Side-chain substitutions in a nanobody against a Treponema GyrI-like protein

How can a binder cover a surface where hydrophobic and aromatic side chains lie beside acidic ones? It must bury the nonpolar parts while giving the carboxylates partners to replace the water they lose. This was the problem posed by a GyrI-like small molecule binding domain-containing protein from Treponema.

Target sequence: MAGYDCTDKQKAETFGLSVMHIPEAEYAVVQLKGPVPDCIHQGWKYVMDTFFPEQGYRHAGTPDFEVYKEGDMYDKNYNMELWVPIIKE

Starting nanobody (VHH): QVQLVESGGGLVQAGGSLRLSCAASGSILSFYYVGWYRQAPGKERELVAAIRIATGMTYYADSVKGRFTISRDNAKNTVYLQMNSLKPEDTAVYYCAAFESFSGDMYWGQGTQVTVSS

A model of the two together, with the target as the first chain:
């Protein structure tokens, strides 16, 4: 997701919206399946216990976030993404 | 190191209400989730409710949906669990927990007993 430019930020604040700039980062995009929040918890467990140790990454310390898809988030087959900013150890 | 201190537990009649508080010793703004877990005797610890700090989005276990409300006060570094329409099966030790995503660390409070009598 691209951030706002300066003009977009000024417009959003005029309408009572908040704007933040997400620093540029490399992201691991984790595909999640299952009901929220269990699928998110399992995603973090995978990232911390498996992905980071095996691939030599750590959390970059910049914002992480979720991408929710259409559908019932409590469904056992619900799909979404977890975006984790990464940096090489 | 952030410390979490729960309060508000106790004995209450079925149908009654309690409000649990979880006061953090530092800012809660950097946490990914802050939430409430509970553990009844002979059972595994289970998630009751959680709030995604960055967005304010809340999550509830099916067993408490519509009866419990999680909320926060960022200025006081405190997370609350309002428990209404309490049932004997809500009897458990309730733990506040916070997940810090950049470190992978989980912080737990000491737990507070909630007992619901019939």
């Amino acid at each position: 997701m691209a951030g706002y430019d300066c003009t977009d930020k000024q417009k959003a604040e005029t309408f009572g919206l908040s704007v933040m700039h997400i620093p540029e980062a490399e992201y691991a995009v984790v595909q999640l399946k299952g009901p929220v929040p269990d699928c998110i918890h399992q995603g973090w467990k995978y990232v911390m216990d498996t992905f980071f140790p095996e691939q030599g990454y750590r959390h970059a310390g910049t914002p992480d976030f979720e991408v929710y898809k259409e559908g019932d988030m409590y469904d056992k087959n619900y799909n979404m993404e977890l975006w984790v900013p990464i940096i090489k150890e | 190191q952030v410390q979490l201190v729960e309060s508000g537990g106790g004995l209450v009649q079925a149908g009654g209400s309690l409000r649990l508080s979880c006061a953090a010793s530092g800012s809660i703004l950097s946490f990914y989730y802050v939430g409430w877990y509970r553990q009844a005797p002979g059972k595994e610890r289970e998630l009751v409710a959680a709030i995604r700090i960055a967005t304010g989005m809340t999550y509830y276990a099916d067993s408490v949906k519509g009866r419990f409300t999680i909320s926060r006060d960022n200025a006081k570094n405190t997370v609350y669990l309002q428990m209404n329409s309490l049932k004997p099966e809500d009897t458990a030790v309730y733990y506040c927990a916070a997940f810090e995503s950049f470190s992978g660390d989980m912080y737990w409070g000491q737990g507070t007993q909630v007992t619901v009598s019939s």

All structures and effects described here came from computation, and none was measured in the laboratory. Numbering is sequential along each chain and follows no antibody scheme. The site comprised target Pro37, Ile40, His41, Trp44 and Met48 in helices, His59, Phe65, Glu66 and Leu82 in strands, and loop residues including Val36, Asp64 and Tyr68. Each variant was compared with the parent sequence, the best design up to that point, and replaced it only if it did better.

1. Y32L/Y59T was predicted to weaken binding. The binder's Tyr32, in CDR1, had rested against target Ile40, Trp44, Asp64 and Glu66, hydrogen-bonding to Glu66. Its Tyr59, in CDR2, had covered target Val36 and Pro37 and hydrogen-bonded to Tyr68. The smaller replacements only grazed the surface and made neither bond, which probably explained the decline. The nanobody also shifted, gaining contacts through its Tyr33 but losing those from Tyr33 to target His41 and from Ser101 to target Asp64.

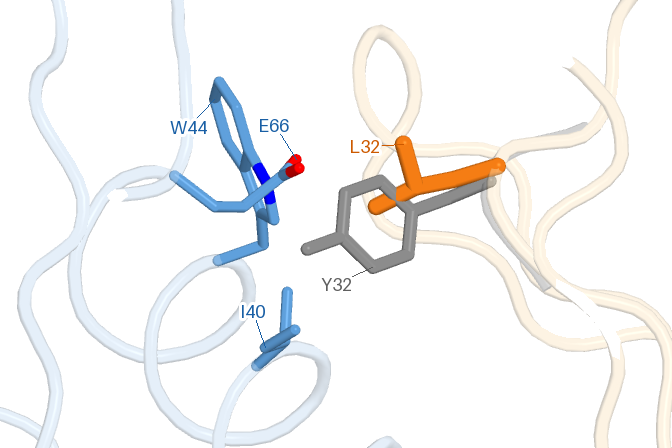
Y32L near target Ile40, Trp44 and Glu66, with the old binder laid onto the new pose, the old side chain gray, the new one orange and target residues blue. Throughout, dashed lines are the polar contacts of just the one model drawn; some don't hold up in repeat predictions, and the text doesn't count them.

2. With Y32L/Y33Q, computed binding fell sharply. The variant could not be placed reliably, so its contacts were unknown. It gave up both Tyr32 and the neighboring CDR1 ring that had lain against target His41, and either loss could have mattered.

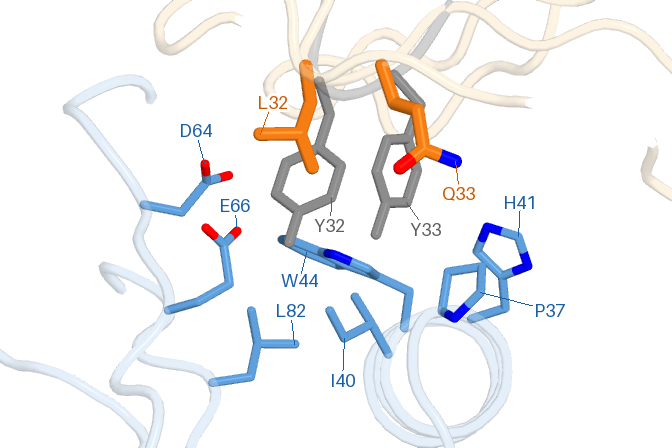
Y32L/Y33Q on the parent's pose, near target Ile40, His41, Trp44 and Glu66.

3. Y32T/G104L was predicted to weaken binding greatly, and no dependable complex emerged. Threonine has a hydroxyl but probably lacked tyrosine's reach toward target Glu66. In CDR3, leucine added bulk where a flexible glycine had just brushed target Met48.

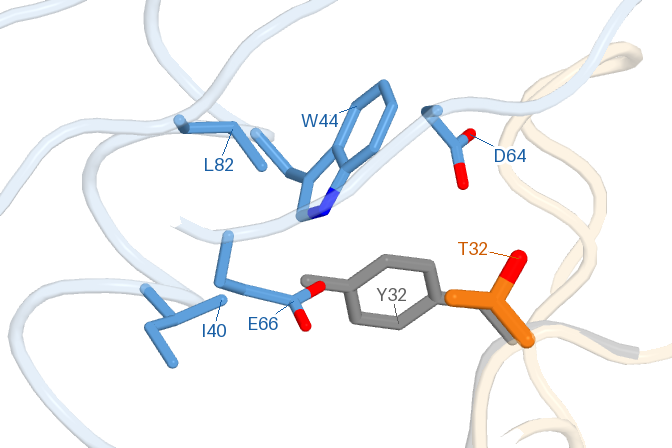
Y32T on the parent's pose, near target Ile40, Trp44, Asp64 and Glu66.

4. Computed binding dropped steeply for Y32I/M57W, whose placement was uncertain. Isoleucine could not supply Tyr32's hydrogen bond, while a rigid tryptophan may have fitted poorly where the pliable CDR2 methionine had met target Tyr68.

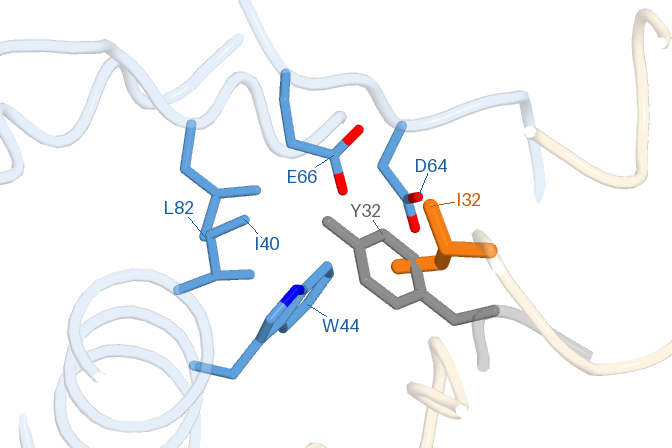
Y32I near target Ile40, Trp44, Asp64 and Glu66.

5. Y32D/S101D brought a large predicted loss of binding, with no settled orientation. The binder's Ser101, in CDR3, had touched target Trp44 and hydrogen-bonded to Asp64. Both hydroxyl-bearing residues became carboxylates, which the target's Asp64 and Glu66 would be expected to repel.

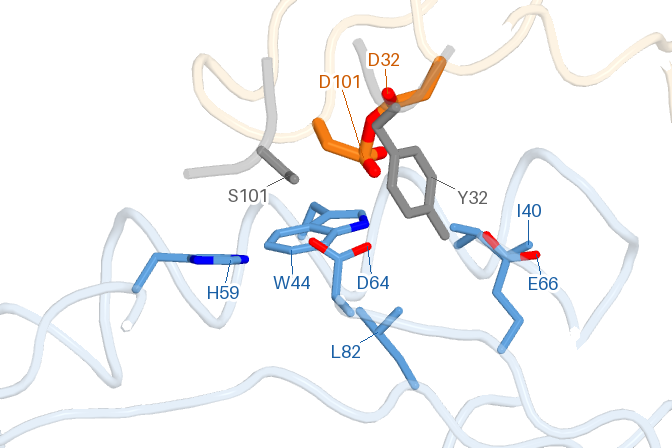
Y32D/S101D near target Trp44, Asp64 and Glu66.

6. F31L sent computed binding far down and left the complex poorly defined. The binder's Phe31, in CDR1, had made no lasting contact with the target, so the contacts offered no explanation.

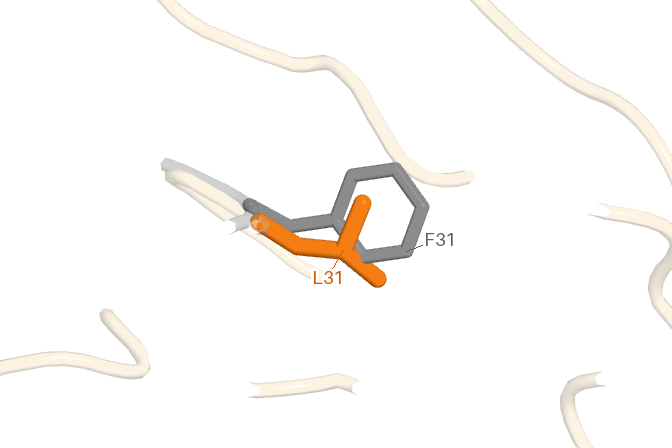
F31L on the parent's pose, with no target residue close enough to draw.

7. D105R/M106W was predicted to strengthen binding and became the parent sequence. Neither CDR3 position had touched the target consistently. Arg105 still did not, but Trp106 lightly met target His41, and the binder's Tyr33 gained contact with target Pro37. The large indole may have extended the interface, although the charge reversal could also have contributed.

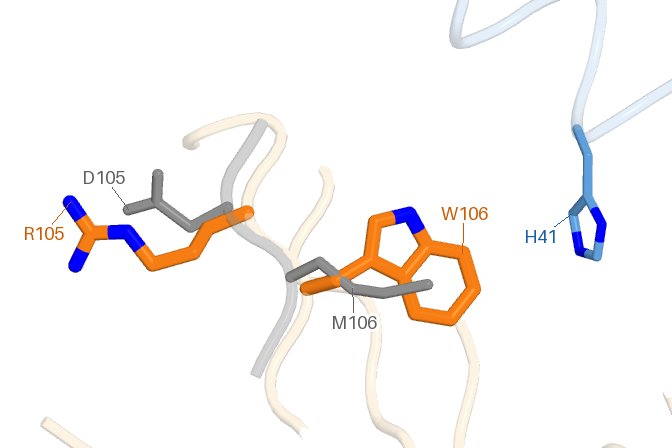
D105R/M106W near target His41.

8. For Y33V/G104A, predicted binding was much weaker and no reliable arrangement was found. Valine was probably too short to span target Pro37 and His41 as Tyr33 had. Alanine may also have restricted the CDR3 backbone near target Met48.

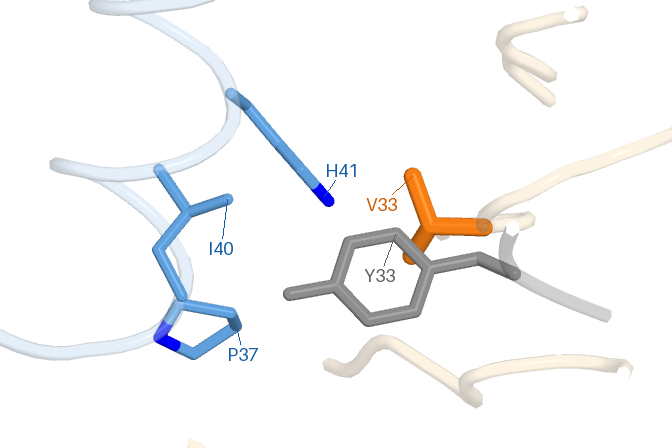
Y33V near target Pro37, Ile40 and His41.

9. Y59K/S103Q lowered computed binding substantially and left the nanobody's position in doubt. Lysine put a charge where Tyr59 had covered the nonpolar target residues Val36 and Pro37 and bonded to Tyr68. That seemed the likelier cause, since CDR3's Ser103 had only skimmed target Met48, but the effects were not separated.

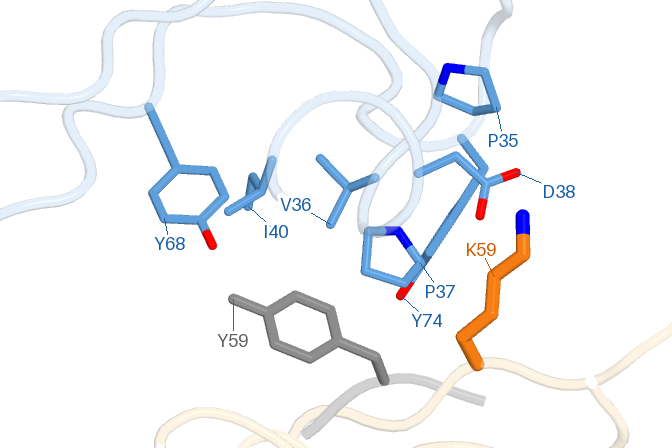
Y59K near target Val36, Pro37 and Tyr68.

10. Computed binding went up with Y33E/S103R, and both substitutions were carried forward. Glu33 gave up tyrosine's contact with target Pro37 but stayed against His41 and added a hydrogen bond to it, as suits a carboxylate beside an imidazole. Arg103, like serine, only brushed target Met48, while the binder's Tyr59 gained contact with target Met73. The new bond was a plausible source of the gain, though Glu33 was not tested alone.

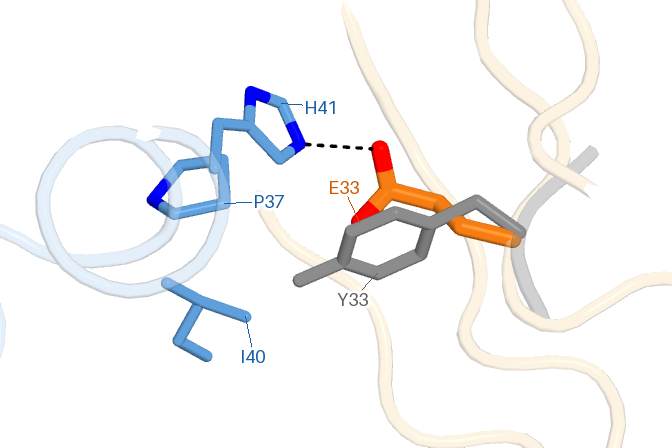
Y33E near target Pro37, Ile40 and His41.

11. F99E was predicted to weaken binding severely, and the variant had no well-defined placement. The binder's Phe99, in CDR3, had lain against target Trp44. Exchanging that aromatic contact for a charge that is costly to bury probably accounted for the loss.

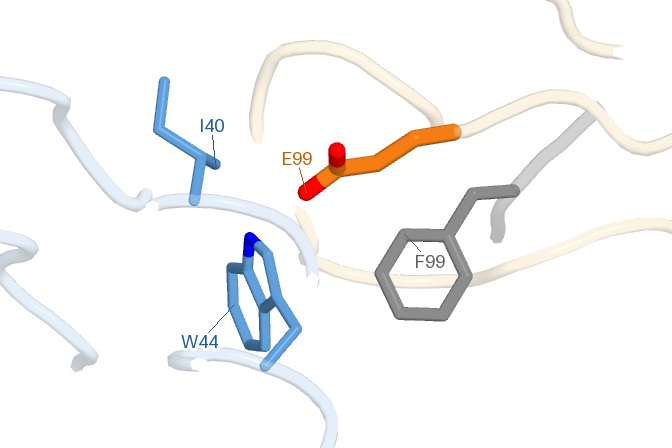
F99E near target Ile40 and Trp44.

12. W106H caused a steep fall in computed binding, with no trustworthy model of the complex. By now the binder's Trp106 sat firmly against target His41. The smaller, more polar histidine apparently could not replace the broad indole.

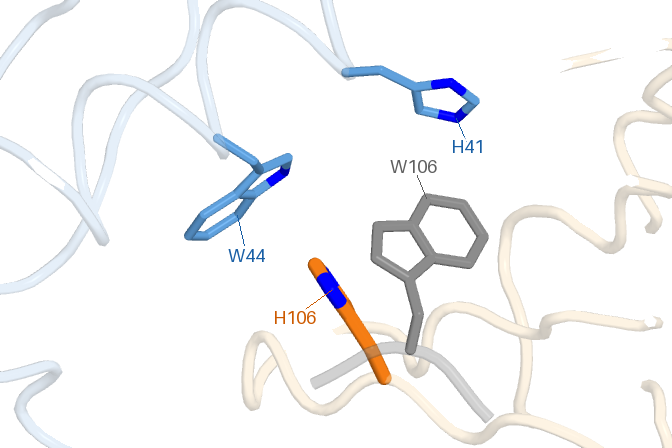
W106H near target His41 and Trp44.

13. F31L, tried on the current parent sequence, was predicted to strengthen binding and was kept. Neither phenylalanine nor leucine touched the target steadily, so contacts did not explain the result. The same substitution had fared very poorly in variant 6, before the changes at binder positions 33, 103, 105 and 106. Its effect may have depended on those residues, or reflected variability in the prediction.

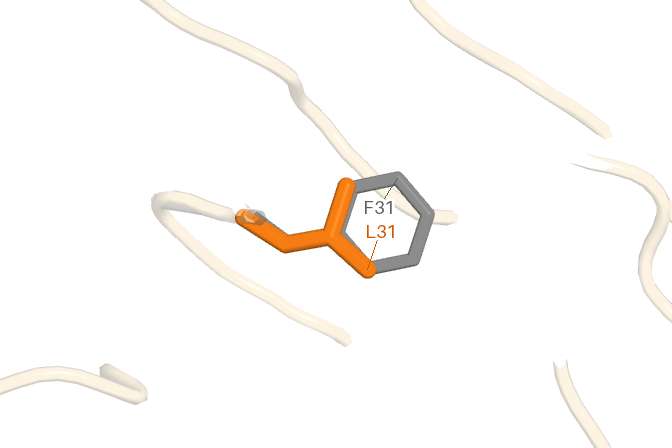
F31L, with no target residue near enough to be shown.

14. Y32R/F102L reduced computed binding markedly. Arg32 formed a salt bridge with target Asp64 but lost tyrosine's packing and its bond to Glu66. In CDR3, Leu102 kept phenylalanine's contact with target His59 but not Gly61. The nanobody shifted, and its CDR2 residue Arg52 lost its salt bridge and backbone hydrogen bond to target Asp64, along with its packing against Glu66. New contacts from binder Arg52 to target Ile40 and from the binder's Thr58 backbone to target Tyr74 evidently did not compensate.

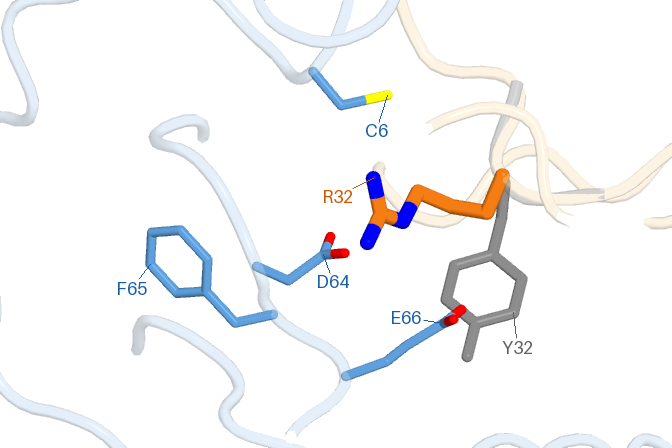
Y32R near target Asp64, Phe65 and Glu66, with the old binder laid onto the new pose.

15. Predicted binding went down heavily with E33Y/S101F, which could not be positioned with confidence. The substitutions removed the groups that had hydrogen-bonded to target His41 and Asp64. Tyr33 had been accommodated in earlier parents, so a bulky Phe101 beside target Trp44 and Asp64 was the stronger suspect, though this remained an inference.

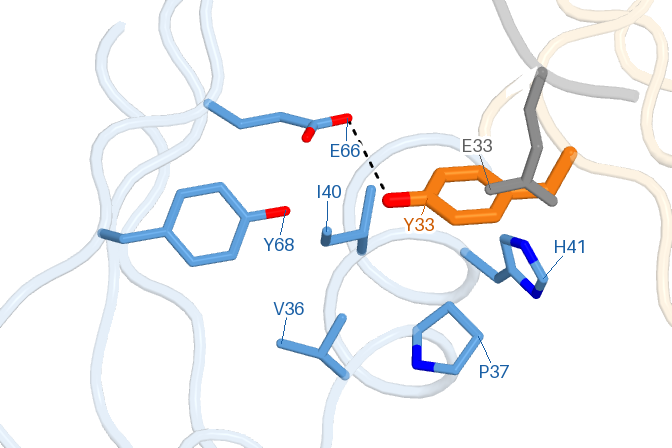
E33Y near target Pro37, Ile40 and His41.

16. Y32F/F99L was predicted to make binding far weaker, and its geometry was unresolved. Phe32 kept the ring but lacked the hydroxyl for target Glu66, while Leu99 offered target Trp44 no aromatic face. Either conservative change could have been responsible.

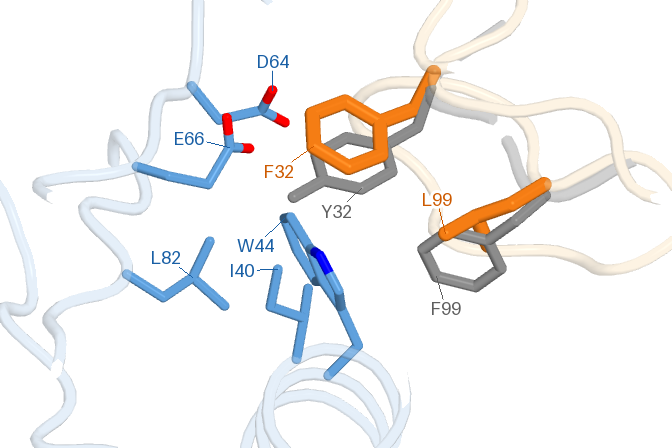
Y32F/F99L on the parent's pose, near target Ile40, Trp44, Asp64 and Glu66.

The best design was variant 13, carrying F31L/Y33E/S103R/D105R/M106W. It was predicted to bind far more strongly than the starting nanobody, through a confidently modelled interface.

Final sequence: QVQLVESGGGLVQAGGSLRLSCAASGSILSLYEVGWYRQAPGKERELVAAIRIATGMTYYADSVKGRFTISRDNAKNTVYLQMNSLKPEDTAVYYCAAFESFRGRWYWGQGTQVTVSS

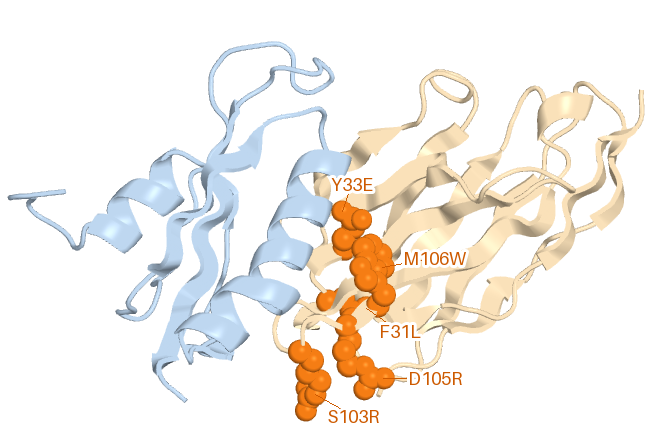
The final complex, with the target pale blue, the binder pale orange and side chains that differ from the start as orange spheres.

For this target, the predictions favored aromatic cover for the nonpolar surfaces and well-placed polar partners beside them. Binder Tyr32 supplied both, lying against target Ile40 and Trp44 while bonding to Glu66. Every variant that replaced it fared worse, although each carried a second substitution. Binder Tyr59 played a similar double role at target Val36, Pro37 and Tyr68, and Phe99 provided the ring against target Trp44.

The target's acidic pair, Asp64 and Glu66, was matched by the positive charge of binder Arg52, with the small hydroxyl-bearing Ser101 also bonding to Asp64. Target His41 was best served by a hydrogen-bonding glutamate at binder position 33 and a large aromatic at 106. Binder Met57 and Phe102 added packing at target Tyr68 and His59, respectively.

The predictions argued against shrinking the interface aromatics, putting carboxylates against target Trp44 or the acidic pair, and trading established contacts for a single new salt bridge. Substitutions without direct contacts, such as F31L, were best judged afresh in each parent sequence.